The target is a DUF4440 domain-containing protein from Bacillales.

Target sequence: MNFERTHDAFIKDWQEAMHSGDTTKLENMTDDYTVVFYDENVLEPATFTKAEAIAGMRSSAADLKGMKKRFDDRVISMKTETRAVVFYRMHIIHEGRSLAELFTIEHWTEEEGQWLLAAEIQQRVR

Starting minibinder: MTKEEIKQTIIDIYENSDDPFTKIFMFYEENGGSLSEEEKKEILEDIKEIYGEDTFLYQLLDAPIN

A model of the two together, with the target as the first chain:
């Protein structure tokens, strides 16, 4: 499957998750999936294991249920036929207002015909 | 663009722009294709020495390589 179509579906699945509070469709990750979070007001980045990242994703969808994510300035960079990097600016939108803005780098890898999220790196806007 | 020109442009954006990460990522995606893999690694090492490995900038420049 064309990776751009896969990532379009991922964005759509996020919007569905923000409505329903259910992140199950988003949880297609490698076994060693990790998240790194940067915030310039915190001395060191926070690193999360796969289990911690899934728990955080579930909590976020539940806590922000009814809000929207807006994905701006998306760039997809194909490293190989089976590896991709995605960059975007993401906003959390509530009642037409942006409550949060984050830059995101995603690493994706294709395993046995399925694209899996391999890593996520985020930076909160300064 | 040469390796040095690309590196210096990244540094200038990072230090002077209100919105550096989007500009840097788009700039590097647009202009970095002429660089060899070794040249990309050299830029990454120089950025690591100047700003540190534990920065979002490092991750952003490392992503196209690894």
């Amino acid at each position: 499957m064309n990776f751009e179509r896969t990532h379009d579906a991922f964005i759509k699945d996020w919007q569905e998750a923000m409505h329903s509070g259910d992140t199950t469709k988003l949880e297609n990750m490698t076994d060693d999936y990790t998240v790194v979070f940067y915030d310039e007001n915190v001395l060191e980045p926070a690193t999360f294991t796969k289990a911690e990242a899934i728990a955080g994703m579930r909590s976020s969808a539940a806590d922000l249920k009814g809000m929207k994510k807006r994905f701006d300035d998306r760039v997809i960079s194909m490293k190989t036929e089976t590896r991709a990097v995605v960059f975007y600016r993401m906003h959390i939108i509530h009642e037409g207002r942006s409550l949060a803005e984050l830059f995101t780098i995603e690493h994706w890898t294709e395993e046995e015909g399925q694209w899996l999220l391999a890593a996520e790196i985020q930076q909160r806007v300064r | 663009m040469t390796k040095e020109e690309i590196k210096q442009t990244i540094i200038d954006i990072y230090e002077n722009s209100d919105d550096p990460f989007t500009k840097i990522f788009m700039f590097y995606e647009e202009n970095g294709g002429s660089l060899s893999e070794e040249e990309k690694k050299e830029i990454l090492e120089d950025i690591k020495e100047i700003y540190g490995e534990d920065t979002f900038l490092y991750q952003l420049l490392d992503a196209p390589i690894n």

All structures and outcomes here are in silico predictions, with binding judged by how a model scored the interface.

The first design, T55Y/F56W/A63K/N66F, scored far below the starting binder, which served as the baseline. No reliable pose was found for it. In the baseline, F56 on binder helix 4 sat against the target's Y38, F103, I105, I121, Q122 and Q123, a largely nonpolar patch suited to a phenyl ring. Tryptophan may have been too bulky there, but the simultaneous changes at loop positions 55 and 66 and the new charge at 63 could also have contributed.

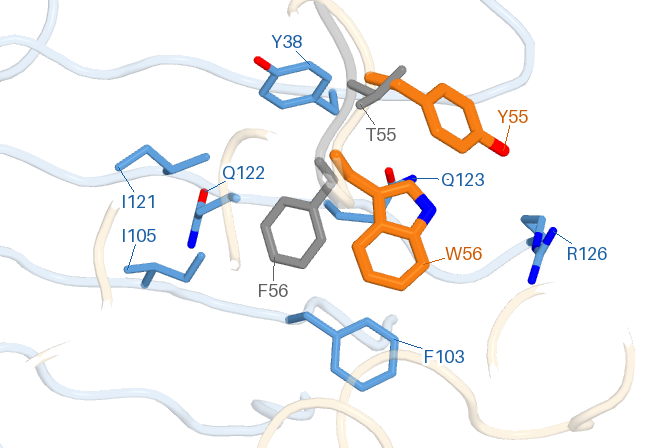
F56W and T55Y laid onto the earlier pose near the target's Y38, F103, I105 and I121, with old side chains gray, new ones orange and target residues blue. Dashes in these pictures mark polar contacts in a single prediction; the discussion ignores those that don't recur across predictions.

F56I/N66W also had a large negative predicted effect, and its placement on the target was uncertain. Isoleucine kept binder position 56 hydrophobic but replaced a broad, flat ring with a short, branched side chain. The terminal N66, whose backbone had hydrogen bonded to the target's K79 and R83, became much larger. The two effects could not be separated.

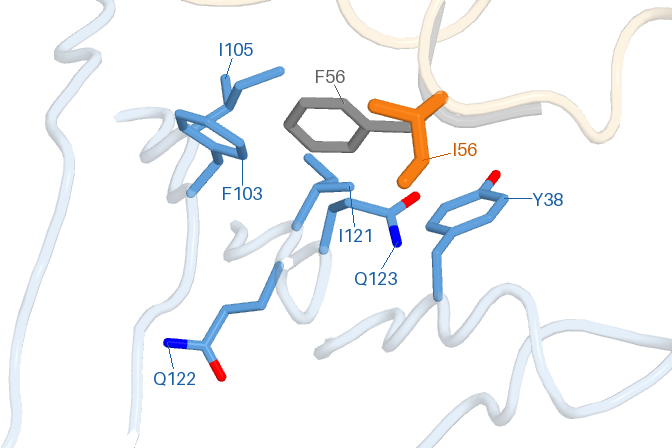
F56I laid onto the earlier pose, with the target's Y38, F103, I105 and I121.

The single mutation D54I scored far below the baseline. D54, in the binder loop before helix 4, had rested against the target's P45, and the mutant had no dependable pose. Aspartate can stabilize turns and helix starts with hydrogen bonds that isoleucine cannot make, so the cost may have lain in the loop's shape.

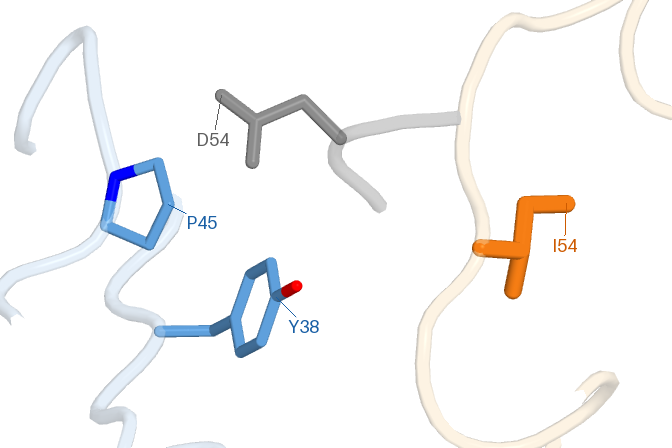
D54I laid onto the earlier pose, beside the target's Y38 and P45.

For F25E/E29K, the predicted effect was strongly negative. On binder helix 2, F25 had covered the target's V75 and F87, while E29 touched V75 and hydrogen bonded to S77. The model could not place the mutant with confidence. A carboxylate against valine and phenylalanine would be costly to desolvate, although the charge reversal at 29 may have mattered too.

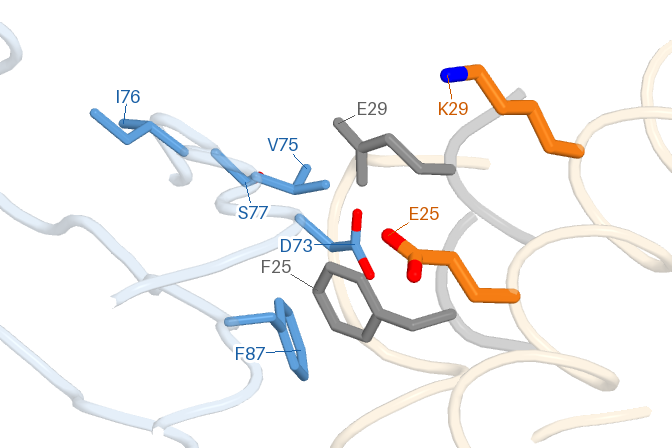
F25E and E29K near the target's V75, S77 and F87.

D19I/I65E fell far below the baseline in score and yielded no trustworthy pose. The binder's loop residue D19 had formed a salt bridge with the target's R89, which isoleucine could not replace. I65, at the end of helix 4, had only grazed the target's K79, making position 19 the likelier cause.

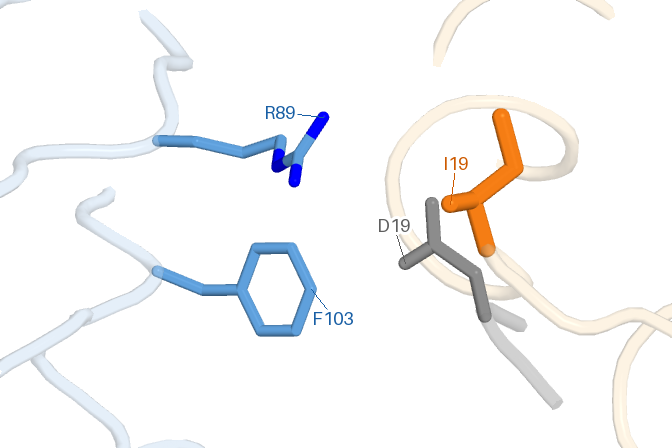
D19I with the target's R89 and F103.

With D19F alone, the score again dropped far below the baseline, and no convincing pose emerged. An aromatic ring can stack against arginine, but it apparently could not stand in for the charge pair with the target's R89. Both hydrophobic replacements thus suggested a need for the binder's carboxylate.

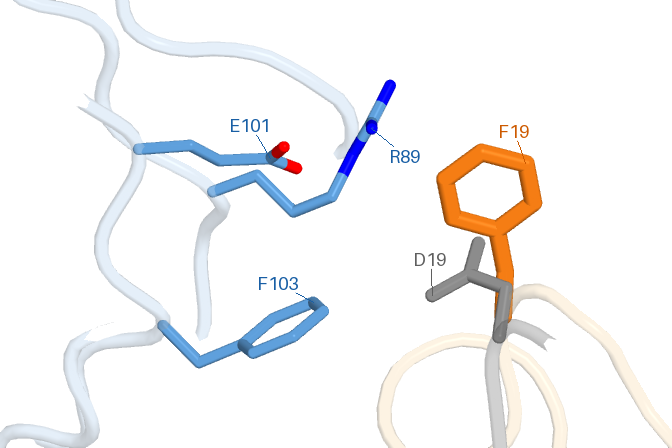
D19F near the target's R89, E101 and F103.

F25M/E29M scored above the baseline. The binder's M25 kept the contacts with the target's V75 and F87 and also reached F103, while M29 stayed on V75 without the hydrogen bond to S77. The binder's L60 gained contact with the target's F87 and F103, and A63 with F87, although T22 and M26 lost some packing. Flexible methionine may have let the two helices settle better around these rings, but neither mutation was tested alone. Both were carried into the new baseline.

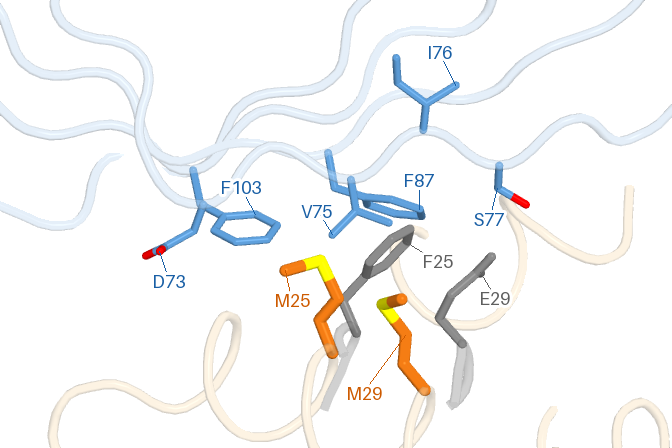
F25M and E29M with the target's V75, S77, F87 and F103.

The predicted effect of F21L/D54L/F56W/N66A was large and negative, with no credible pose. The binder's F21, on helix 2, had lain against the target's F103 and Q123, next to F56, so both rings on this patch changed size together. D54 and N66 had made backbone hydrogen bonds to the target. F56W had now appeared in two poorly scoring designs, though never by itself.

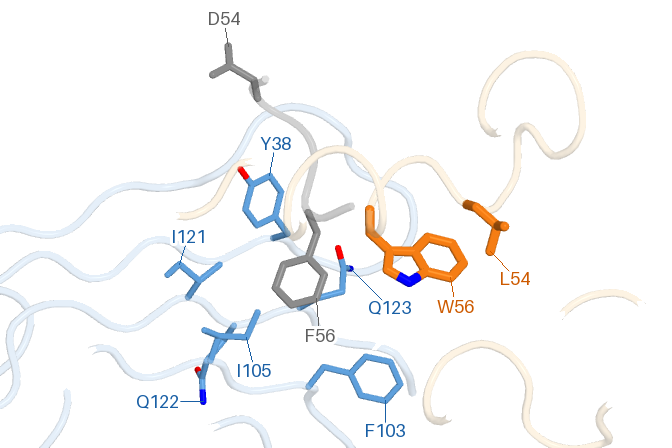
F56W and D54L near the target's Y38, F103, I105 and I121.

I65Y had a positive predicted effect and joined the baseline. The binder's I65 had only brushed the target's K79, and the tyrosine made no lasting contact with the target at all. The contacts therefore did not explain the gain.

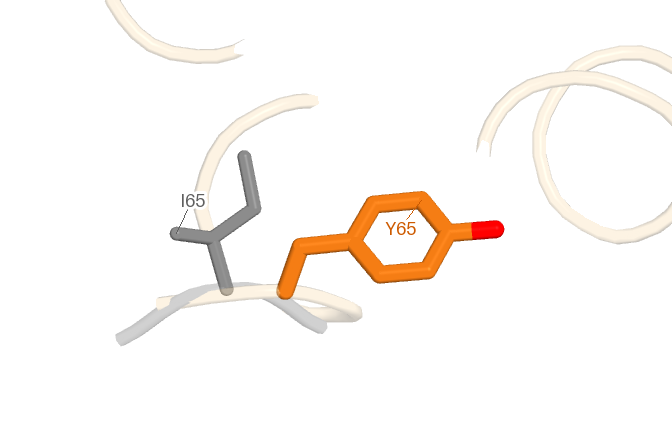
I65Y, with no target residue close enough to be drawn.

F56L/Q59R scored far below this baseline. Of the patch that the binder's F56 had covered, leucine retained only the target's Q123. Also on helix 4, Q59 had touched the target's Y38 and I121, whereas arginine kept only Y38. The binder shifted, forming some new contacts along helix 2 but losing the salt bridge from its D19 to the target's R89. The ring at 56 may have been holding the whole binder in register.

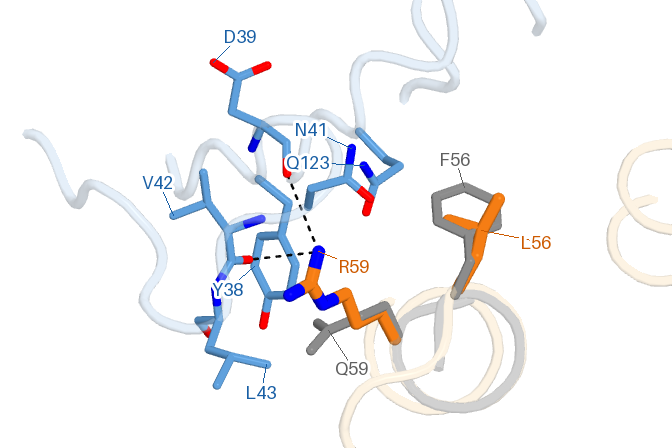
F56L and Q59R near the target's Y38, L43 and Q123, with the old binder laid onto the new pose.

A large negative predicted effect followed from F56M/L60T as well. The binder's M56 found no consistent partner. One helical turn away, L60 had rested on the target's F87, F103 and I105, but the smaller, more polar threonine hardly reached I105. The pose moved, and backbone hydrogen bonds from the binder's A63 and N66 to the target's K79 disappeared. Helix 4 had probably lost too much nonpolar surface to stay seated.

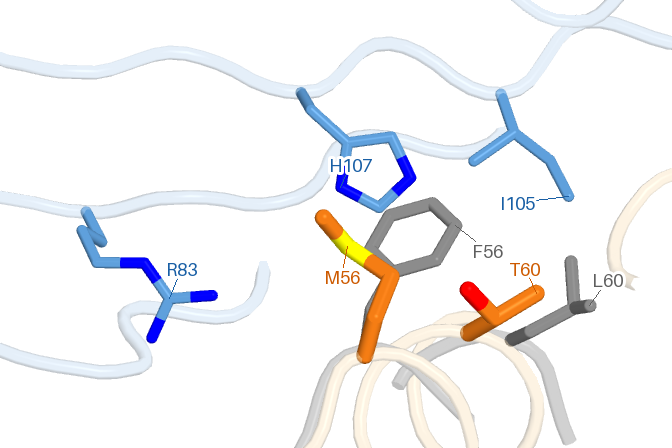
F56M and L60T near the target's R83, I105 and H107, with the old binder laid onto the new pose.

D54I, tried again on the current baseline, scored far below it and once more lacked a reliable pose. Here the binder's D54 made only marginal contact with the target's Y38 and P45. So large a loss from so light a contact was consistent with an effect on the binder's own loop.

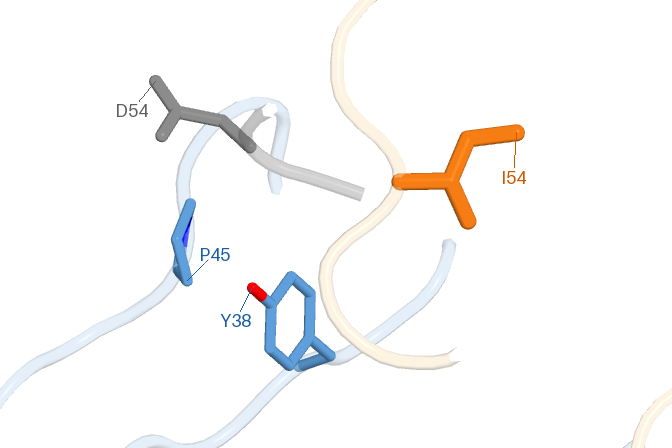
D54I laid onto the earlier pose, next to the target's Y38 and P45.

For T55I/A63L, the score was far below the baseline and the pose unresolved. The binder's T55 had only skimmed the target's Y38, but A63, on helix 4, lay against F87 with its backbone hydrogen bonded to K79. Such a close approach may have left no room for leucine, as perhaps for lysine earlier. Both designs also changed T55, however, so crowding remained an inference.

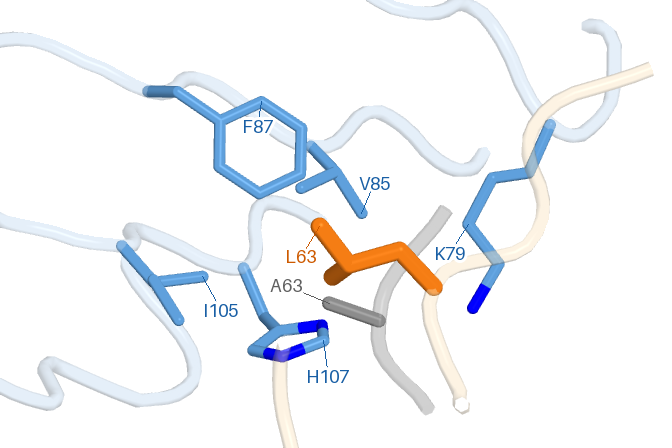
A63L laid onto the earlier pose, among the target's K79, V85, F87, I105 and H107.

D54N scored about level with the baseline and was not kept. The binder's asparagine hydrogen bonded to the target's E44 and sat against P45, where aspartate had made little contact. The negative charge thus seemed dispensable when a similar polar shape remained, although the new hydrogen bond brought no clear predicted benefit.

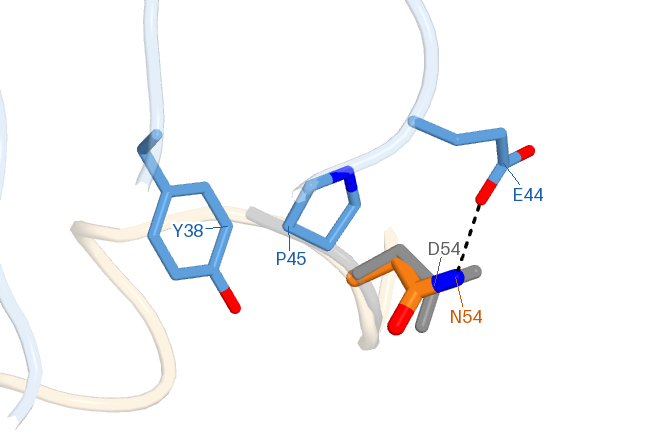
D54N with the target's Y38, E44 and P45.

The predicted effect of P64Q was positive. Like proline, glutamine at this position late in binder helix 4 touched the target's F87, and it added a backbone hydrogen bond to K79. The binder's D54 gained a backbone hydrogen bond to the target's Y38, while N66 lost its bond to K79 and L60 its contact with F103. Removing proline's rigid ring may have let the helix end adjust toward the target. Q64 was carried forward.

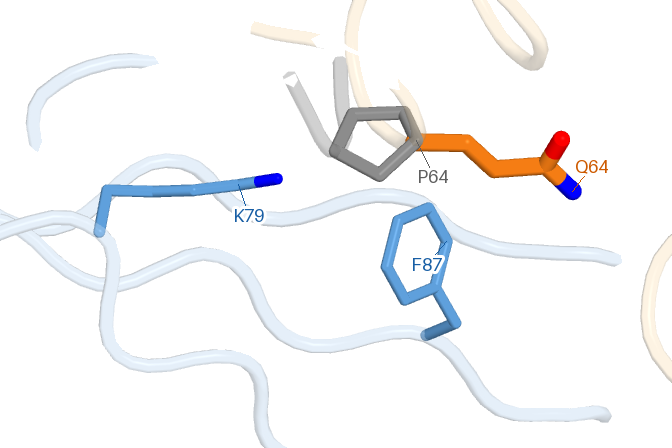
P64Q beside the target's K79 and F87.

M26K/M29E/D54I/Y65I scored above the baseline and replaced it. On binder helix 2, M26 had made no stable contact, whereas lysine lay along the target's D73 and formed a salt bridge with it. The binder's T22 also regained contact with D73. Positions 29 and 65 returned to their starting residues, with E29 still on the target's V75 and I65 just touching K79.

The binder's I54 kept the backbone hydrogen bond to the target's Y38 and packed against E44. D54I had twice been very costly alone, so its effect evidently depended on context, perhaps on Q64 or the accompanying mutations. The new salt bridge was a plausible source of the gain, but no design isolated it.

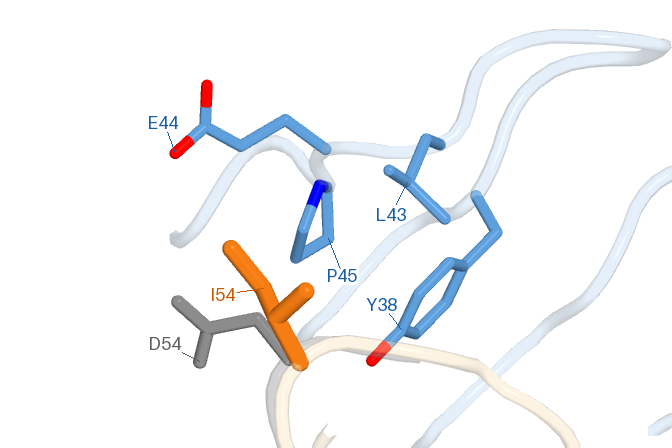
D54I with the target's Y38, L43, E44 and P45.

N66L scored below the new baseline. The binder's terminal residue kept its backbone hydrogen bond to the target's R83, so the contacts gave no explanation. A polar side chain may simply have suited the chain end better.

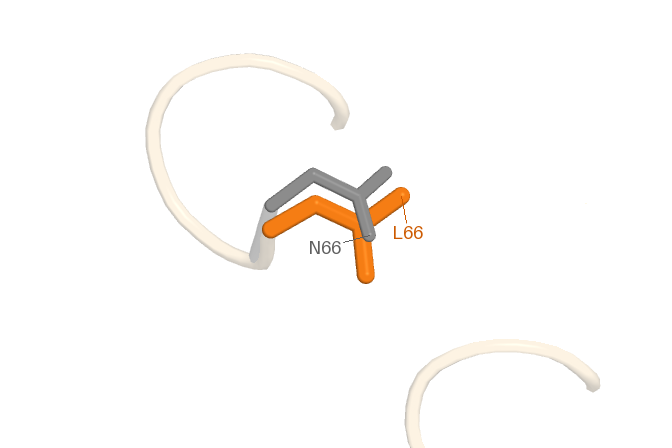
N66L, with no target residue near enough to be drawn.

For F21E/E29N/Q64L/N66F, the predicted effect was negative. The binder's E21 still met the target's F103 but lost Q123, and it put a charge beside an aromatic ring. The shorter N29 no longer held the target's V75, and the binder's T22 and K26 lost their contacts with D73, including the salt bridge. L64 and F66 preserved the earlier contacts, so the visible losses lay along helix 2, though no single mutation could be blamed.

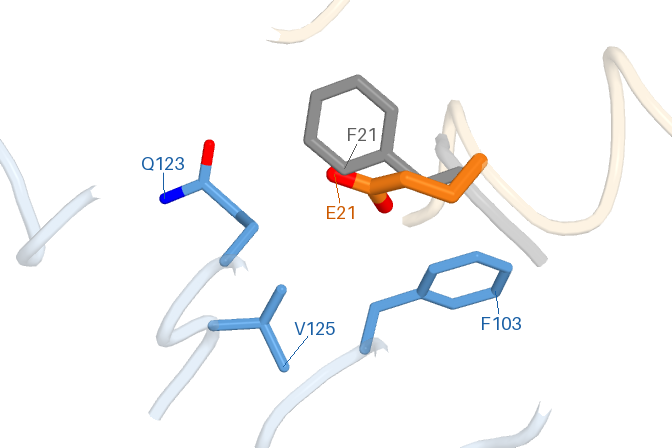
F21E near the target's F103, Q123 and V125.

The best design overall was the one produced by M26K/M29E/D54I/Y65I. It scored far above the starting binder, had a confidently predicted interface, and differed from the start by F25M/M26K/D54I/P64Q.

Final sequence: MTKEEIKQTIIDIYENSDDPFTKIMKFYEENGGSLSEEEKKEILEDIKEIYGEITFLYQLLDAQIN

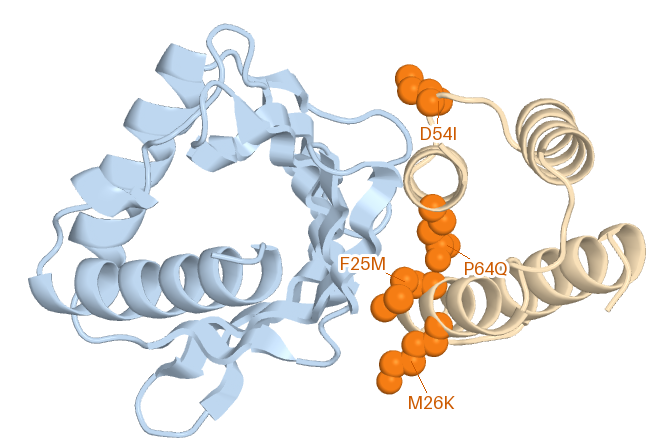
The final complex, with the target pale blue, the binder pale orange and side chains that differ from the start shown as orange spheres.

The predictions favored a hydrophobic center laid across the target's strands. The binder's F56 covered the patch around the target's Y38, F103, I105 and I121, and every design that replaced it scored far lower, though always with other mutations present. Around it, the favored binder residues were phenylalanine at 21, glutamine at 59, and methionine at 25 and leucine at 60 against the target's F87 and F103. A small alanine at 63 lay close to the same strands.

At the edges, the predictions favored complementary charges, with binder D19 paired to the target's R89 and, less certainly, binder K26 to the target's D73. On the binder, they also favored a long side chain at 29 to reach the target's V75, glutamine over proline at 64, and asparagine over leucine at 66. Binder position 54 accepted aspartate or asparagine, but isoleucine only in the final combination. The changes to avoid, by these predictions, were hydrophobic replacements of D19 and, on the evidence of combined mutations, resizing F56, shrinking L60, enlarging A63 or placing acidic residues at 21 or 25 against the target's aromatic rings.